# Tuning a nanobody against a TonB family protein

The target is a TonB family protein from Spongiibacter pelagi, and the sequence used here may be just one domain of it. The binder is a 122-residue nanobody, a single antibody domain with three binding loops, CDR1 to CDR3.

Target sequence: MAESKCPHDQGIYCPDIEAPRVTELKEGTVQIKYTVLPSGSVSDIEVLESTGDPRWVQAVTGTVHLWKYKKSQKEYKQEFKFSAVLGP

Starting nanobody: QVQLAESGGGLVQAGGSLRLSCAASGRTSSLVSLGWFRQAPGKERDFVAGINLYLDKTYYADSVKGRFTITRDNYKNTLYLQMDSLKPEDTAVYYCKGLTFDEETEEASDVWGQGTLVTVSS

Structure prediction before any mutation:
Amino acid sequence: MAESKCPHDQGIYCPDIEAPRVTELKEGTVQIKYTVLPSGSVSDIEVLESTGDPRWVQAVTGTVHLWKYKKSQKEYKQEFKFSAVLGP
Amino acid sequence: QVQLAESGGGLVQAGGSLRLSCAASGRTSSLVSLGWFRQAPGKERDFVAGINLYLDKTYYADSVKGRFTITRDNYKNTLYLQMDSLKPEDTAVYYCKGLTFDEETEEASDVWGQGTLVTVSS
């Protein structure tokens, strides 16, 4: 499968977080925490911190919401930090 | 604050087609993402297809690429899953799942629909 690489070892389907197509998009960061359910689905996303352009928050949360992890016996918490750096 | 209602499930012969609907109501402007998941008897709920509504980007599991298509009607706040070339292994209860985000409180929340059964006979 030519899927994007997951940031965590237990991840199996992690679509890339793409830039919103908006005017004057600036750099930003988004740090989130979420629950990985036994099925591997993401739930209970919480935004811990957002800096820079706030429009990255919806790009990150809406995409991470669709990520999939390996099945497990018990749910667990996962953190993820996203950083957007614009090119020259 | 957002409710999701699935419809369109039923019995269909292999090779046939169905279109599922996920109608959103309530504070639908807070929806950031919608996805279709399915659960076959005795199995875990698996991702099928989804959309980041903010980015207008769609995603498909490998097992359904080229056979299933997401479309939407923003006027009706409805997401559709067109399922073509159906196979017996597509038999499952199909669920719509949404992510809402409240910009004022910065709180995200999950919402699930009730599910709709799709049975594909050989």

The site centers on a target helix running roughly from Arg55 to Leu66. Loop residues such as Tyr13, Glu18 and Pro20 lie on one side, and the stretch from Val42 to Ile45 lies on the other. Numbering is sequential along each chain and follows no antibody scheme.

All structures and binding changes here are computational predictions, with nothing measured in a lab. Each mutant is made from the running best and compared with it, and every substitution is in the nanobody.

## 1. Asp110Val

Asp110, in CDR3, packs against target Ser43 and hydrogen bonds to the backbone of target Asp44, close to that residue's own negative charge. Valine in its place is predicted to destabilize the complex severely, and the starting design stays.

The mutant has no reliable docked structure. Valine removes the like charge but cannot hydrogen bond through its side chain, which is probably the greater cost.

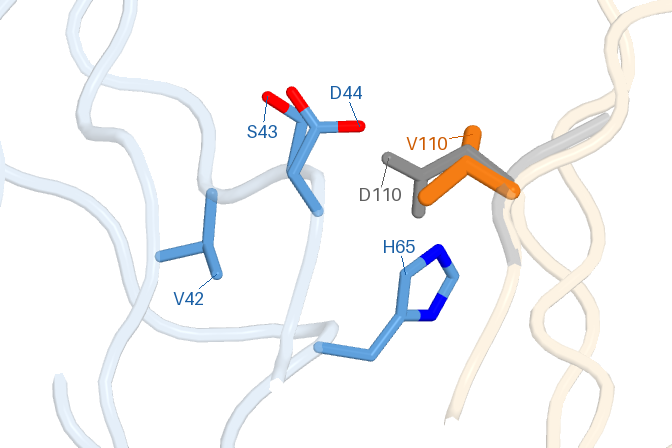
Asp110Val beside target Ser43 and Asp44, with the old side chain in gray, the new one in orange and target residues in blue. The close-ups each come from a single predicted structure, whose polar contacts are dashed; only those that persist from model to model count as bonds in the text.

## 2. Ser33Gly/Tyr54Phe

Ser33, in CDR1, rests on the target helix, hydrogen bonding to His65 and the Gly62 backbone. Tyr54, in CDR2, lies against target Pro20, Arg55 and Gln58. Predicted binding is improved, making this the running best.

Phe54 keeps the tyrosine's partners and adds target Ala59. Gly33 only grazes the helix, and binder Lys97 stops packing on target His65. Dropping the hydroxyl may let the ring settle into a largely nonpolar spot, though either substitution could be responsible.

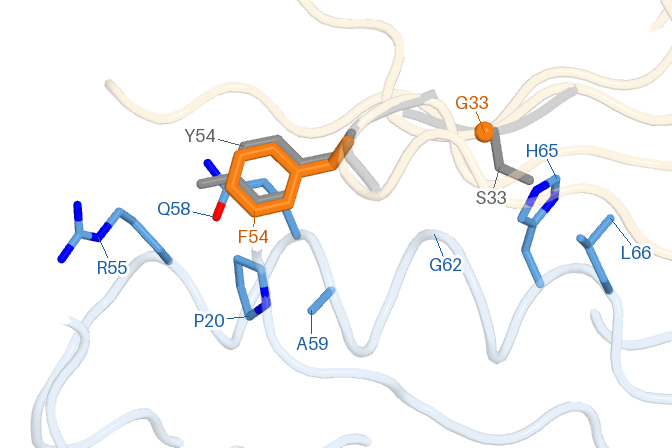
Ser33Gly and Tyr54Phe with target Pro20, Arg55, Gln58, Ala59, Gly62 and His65.

## 3. Asp110Glu

Binder Asp110, still bonded to the target's Asp44 backbone, grows by one carbon. The mutant ranks worse and is set aside.

Glu110 keeps the hydrogen bond and the packing on target Ser43, and the like charges are no longer close, so the contacts do not explain the loss. Perhaps the longer, more flexible chain pays more to hold the same bond.

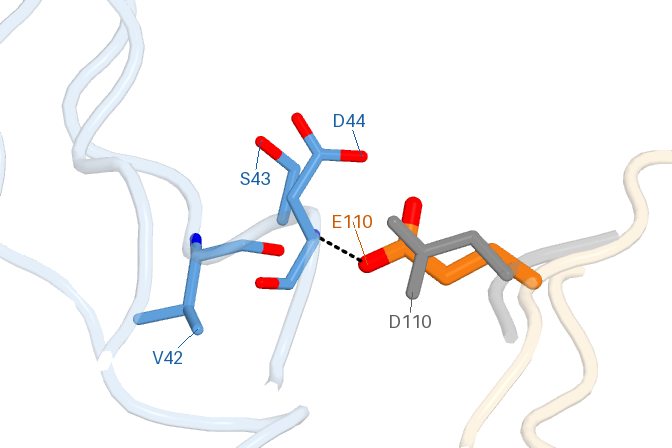
Asp110Glu next to target Val42, Ser43 and Asp44.

## 4. Phe54Asp/Tyr59Leu

Both positions are in CDR2. Phe54 covers target Pro20, Arg55, Gln58 and Ala59, while Tyr59 leans on target Tyr13, Pro15 and Leu66. Predicted binding is much weaker, and neither substitution is kept.

No dependable binding mode emerges. Burying a charge against proline and alanine is a likely problem, but the ring at 59 disappears at the same time.

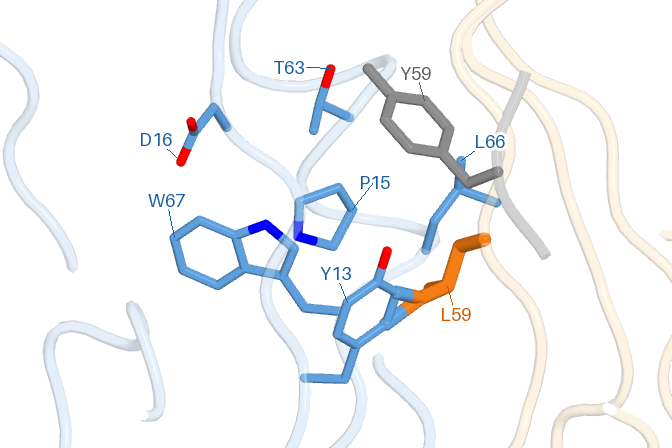
Tyr59Leu among target Tyr13, Pro15 and Leu66.

## 5. Asn52Gly/Phe54Tyr

Asn52, in CDR2, sits over target Gly62 and hydrogen bonds to Thr63 and the Ala59 backbone. Phe54, on the target's Pro20 patch, regains its hydroxyl. The pair is predicted to be highly damaging and is dropped.

The nanobody cannot be placed with confidence. Since the starting design docks with Tyr54, suspicion falls on the loss of the asparagine's bonds to the helix.

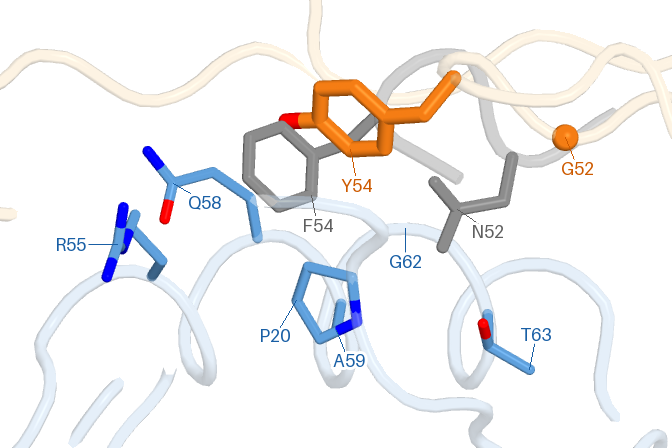
Asn52Gly and Phe54Tyr laid onto the earlier design's pose, near target Pro20, Ala59, Gly62 and Thr63.

## 6. Gly50Leu/Asp110Ser

Gly50, in CDR2, just brushes target Leu66, and Asp110 holds the target's Asp44 backbone. This mutant ranks far worse, leaving the running best as it is.

Its docking is too uncertain to read contacts from. Leucine may crowd a space that only glycine fits, and serine may fall short of the target backbone.

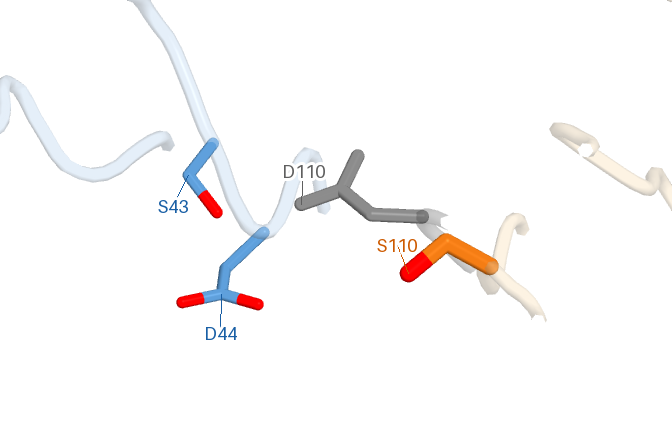
Asp110Ser beside target Ser43 and Asp44.

## 7. Leu34Met/Tyr59Glu

Leu34, in CDR1, has only faint contact with target His65 and Leu66. Tyr59 packs against target Tyr13, Pro15 and Leu66. Together the substitutions are predicted to stabilize the complex, and both are carried forward.

Glu59 preserves that packing and adds a hydrogen bond to target Tyr13. Met34 hardly reaches target His65, but the backbone of binder Ile51 now hydrogen bonds to that histidine. Glutamate plausibly suits this spot because its carbon stem can pack while its tip meets the tyrosine, although the two substitutions share the credit.

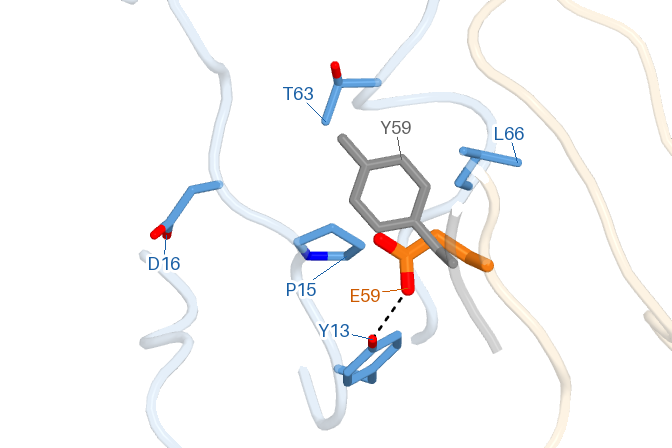
Tyr59Glu with target Tyr13, Pro15 and Leu66.

## 8. Met34Leu

Met34, at the fringe of target His65, reverts to leucine while Glu59 stays. Predicted binding is reduced, so methionine is retained.

Leu34 is just as peripheral. The mutant even gains a salt bridge from binder Asp46 to target Lys71, and packing of binder Leu99 on target Ile45. Methionine evidently helps in its own right, but the contacts do not show how. It may act by shaping the nanobody beneath its loops.

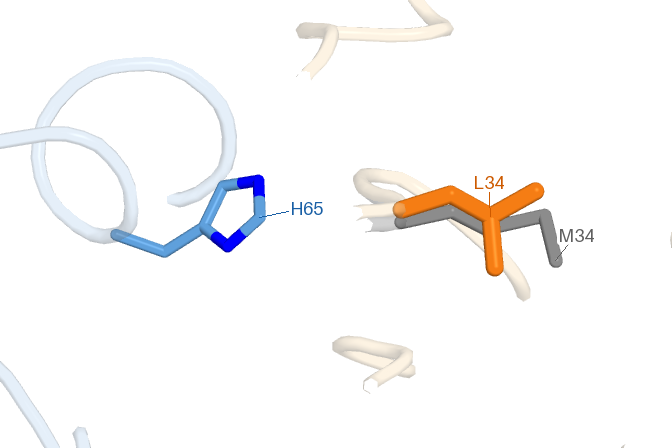
Met34Leu near target His65.

## 9. Lys57Arg

Lys57, in CDR2, lies along target Glu18 and forms a salt bridge with it. Arginine is predicted to be tolerated, with essentially no change, and the running best keeps lysine.

Arg57 makes the same contacts, which suggests that either long, positive side chain can serve this glutamate.

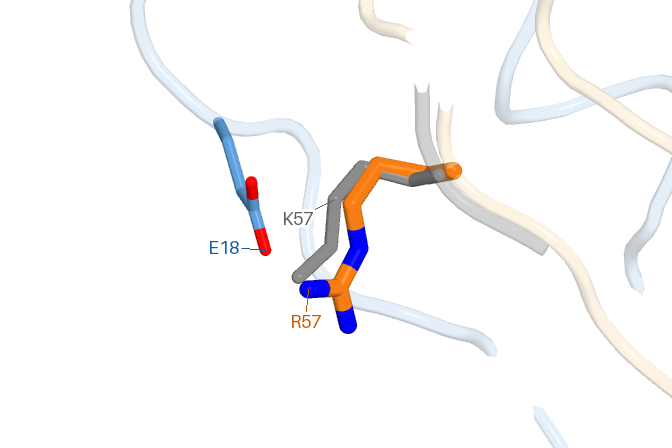
Lys57Arg facing target Glu18.

## 10. Leu55Pro

Leu55, in CDR2, nestles among target Glu18, Pro20 and Ala59. With proline here, predicted binding is sharply reduced, and leucine stays.

The model finds no convincing arrangement for the pair. Proline has less reach and constrains the backbone, so it may distort the loop that also carries Asn52 and Phe54.

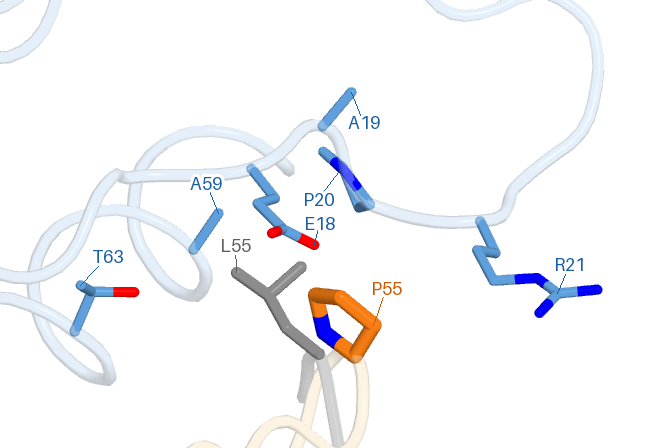
Leu55Pro among target Glu18, Pro20 and Ala59.

## 11. Gly33Arg/Asp110Lys

Gly33 skims target His65, and Asp110 bonds to the backbone of target Asp44. Making both positive is predicted to destabilize the complex greatly, and the mutant is discarded.

There is no trustworthy docked structure. Arginine probably lacks room against the helix. Lysine might seem a match for the target's Asp44, but its side chain cannot accept a backbone hydrogen bond.

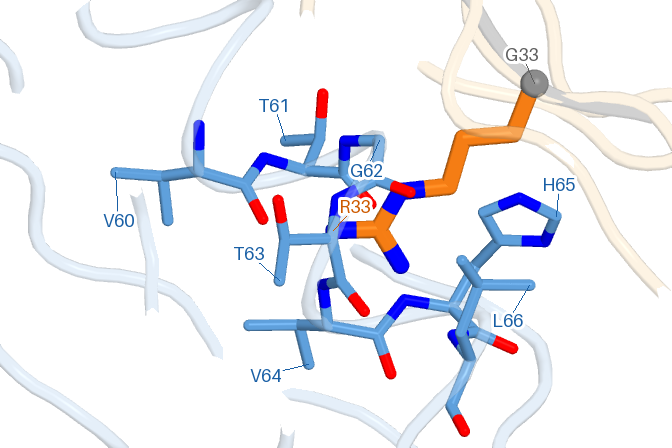
Gly33Arg laid onto the earlier design's pose, beside target Thr61, Gly62 and His65.

## 12. Gly33Ser/Phe54Leu

Gly33, in light contact with target His65, returns to serine. Phe54, spread over target Pro20, Arg55, Gln58 and Ala59, becomes leucine. The result ranks far worse and is not kept.

Again the docking is uncertain. Serine fits in the starting design, so the missing ring is the likelier cause, though this pair cannot establish it.

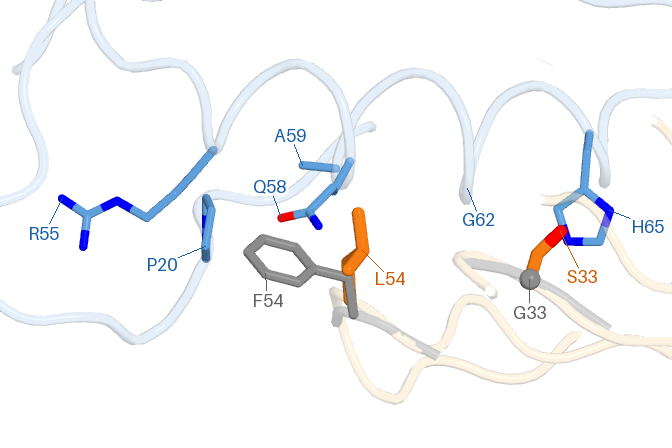
Gly33Ser and Phe54Leu laid onto the earlier design's pose, with target Pro20, Gln58, Ala59 and His65.

## 13. Asp110Ser

This time serine is the only change, replacing the aspartate that bonds to the target's Asp44 backbone. Predicted binding is far weaker, so Asp110 remains.

Ser110 scarcely reaches target Ser43 and Asp44, and the hydrogen bond is gone. Being polar is apparently not enough. This substitution alone could also account for the result of mutant 6, leaving Gly50Leu unjudged.

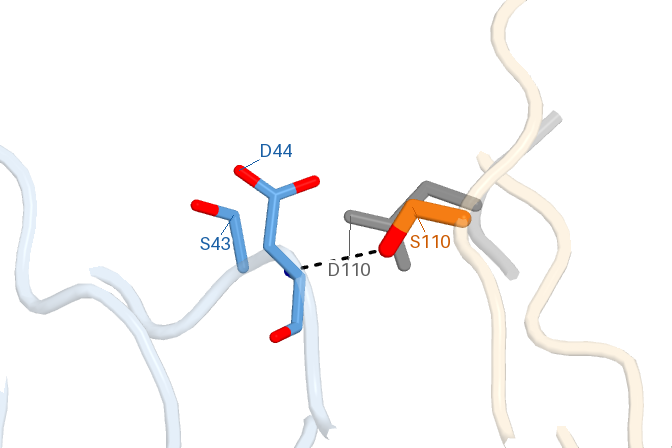
Asp110Ser next to target Ser43 and Asp44.

## 14. Phe54Tyr/Glu59Tyr

Phe54 packs on the patch that includes target Ala59, and binder Glu59 hydrogen bonds to target Tyr13. Restoring both original tyrosines is predicted to be very damaging, and the running best is unchanged.

Tyr54 loses target Ala59, and Tyr59 packs without the hydrogen bond. Binder Leu99 picks up target Ile45, seemingly too little to compensate. The result supports Phe54 and Glu59 as a pair without separating them.

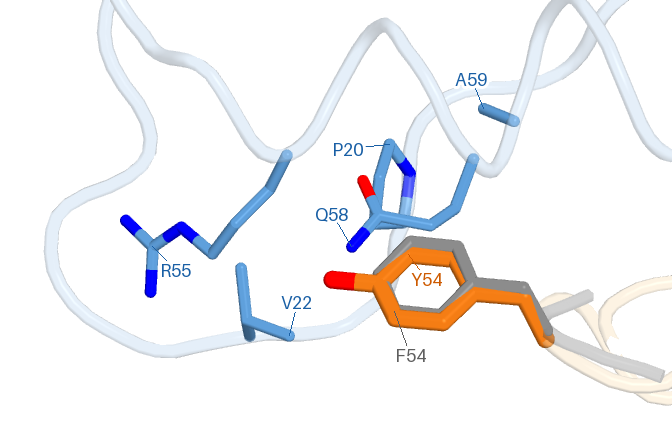
Phe54Tyr with target Pro20, Arg55, Gln58 and Ala59.

## 15. Phe101Leu

In the running best, Phe101 of CDR3 lies on target Val47 and Val57. Leucine is predicted to be advantageous, and the mutant becomes the running best.

Leu101 packs on target Val57 and Gln58. Binder Glu106 now rests on target Val47 and hydrogen bonds to Ser50, while binder Glu103 gives up its bond to target Gln58. The smaller hydrophobic side chain may let CDR3 settle more closely against the target's strand.

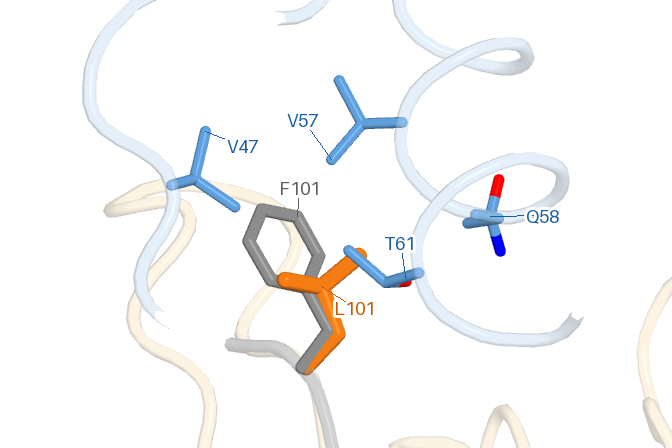
Phe101Leu among target Val47, Val57 and Gln58.

## 16. Leu55Val

Leu55, in contact with target Glu18, Pro20 and Ala59, is shortened by one carbon. Predicted binding is weaker, and the substitution is dropped.

Val55 only grazes those residues, and binder Lys57 stops packing on target Glu18. As with proline, a shorter side chain seems unable to fill the space.

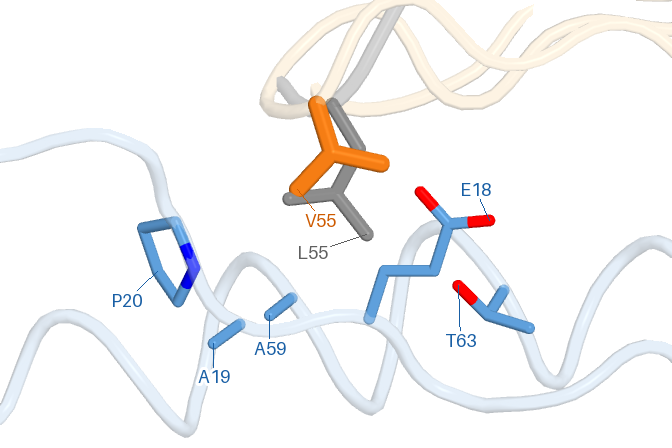
Leu55Val near target Glu18, Ala19, Pro20 and Ala59.

## 17. Glu106Ser/Asp110Asn

In CDR3, Glu106 packs on target Val47 and bonds to Ser50, while Asp110 bonds to the target's Asp44 backbone. The mutant ranks far worse and is not adopted.

Ser106 keeps the packing but loses its hydrogen bond, and Asn110 makes only glancing contact. New contacts appear, from the binder's Arg45 backbone to target Ser39 and from binder Leu99 to target Ile45, but they apparently cannot replace the lost bonds. The share due to each substitution is unknown.

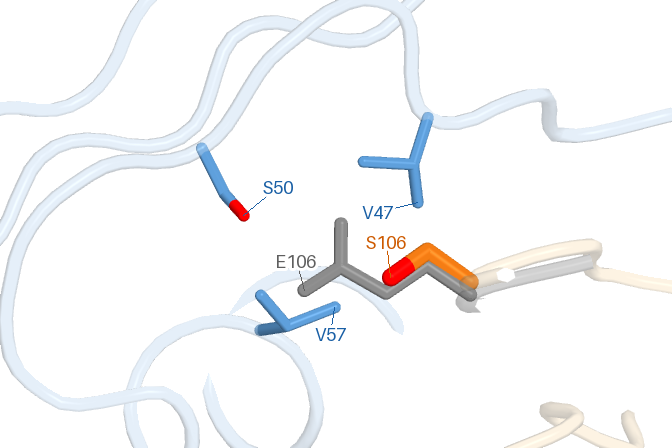
Glu106Ser beside target Val47, Ser50 and Val57.

## The overall best

Mutant 15 is the best design, carrying Ser33Gly/Leu34Met/Tyr54Phe/Tyr59Glu/Phe101Leu. Its predicted binding is far stronger than that of the starting nanobody, and its interface is modelled with confidence.

Final nanobody: QVQLAESGGGLVQAGGSLRLSCAASGRTSSLVGMGWFRQAPGKERDFVAGINLFLDKTEYADSVKGRFTITRDNYKNTLYLQMDSLKPEDTAVYYCKGLTLDEETEEASDVWGQGTLVTVSS

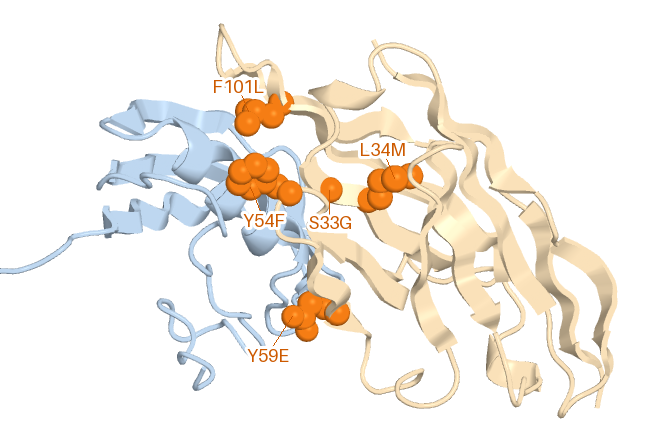
The whole final complex, with the target in pale blue, the binder in pale orange and side chains that differ from the start as orange spheres.

## What this target wants

The predictions favor a CDR2 that combines nonpolar packing with well-placed polar groups. Phe54 and a full-length Leu55 cover the target's Pro20 and Ala59, while Asn52 bonds to the helix. Lysine or arginine at 57 pairs with target Glu18, and Glu59 meets target Tyr13. Support for Asn52, Phe54 and Glu59 comes from paired substitutions, as does that for Gly33 in CDR1. Methionine is preferred to leucine at 34, despite little direct contact.

In CDR3, the predictions favor leucine over phenylalanine at 101, with Glu106 reaching target Ser50. Above all they favor aspartate at 110, bonded to the target's Asp44 backbone: every mutant that replaces it ranks worse, despite the nearby like charge. They argue against shortening 55, putting proline there or changing 110, and more tentatively against bulk at 33 or losing the ring at 54.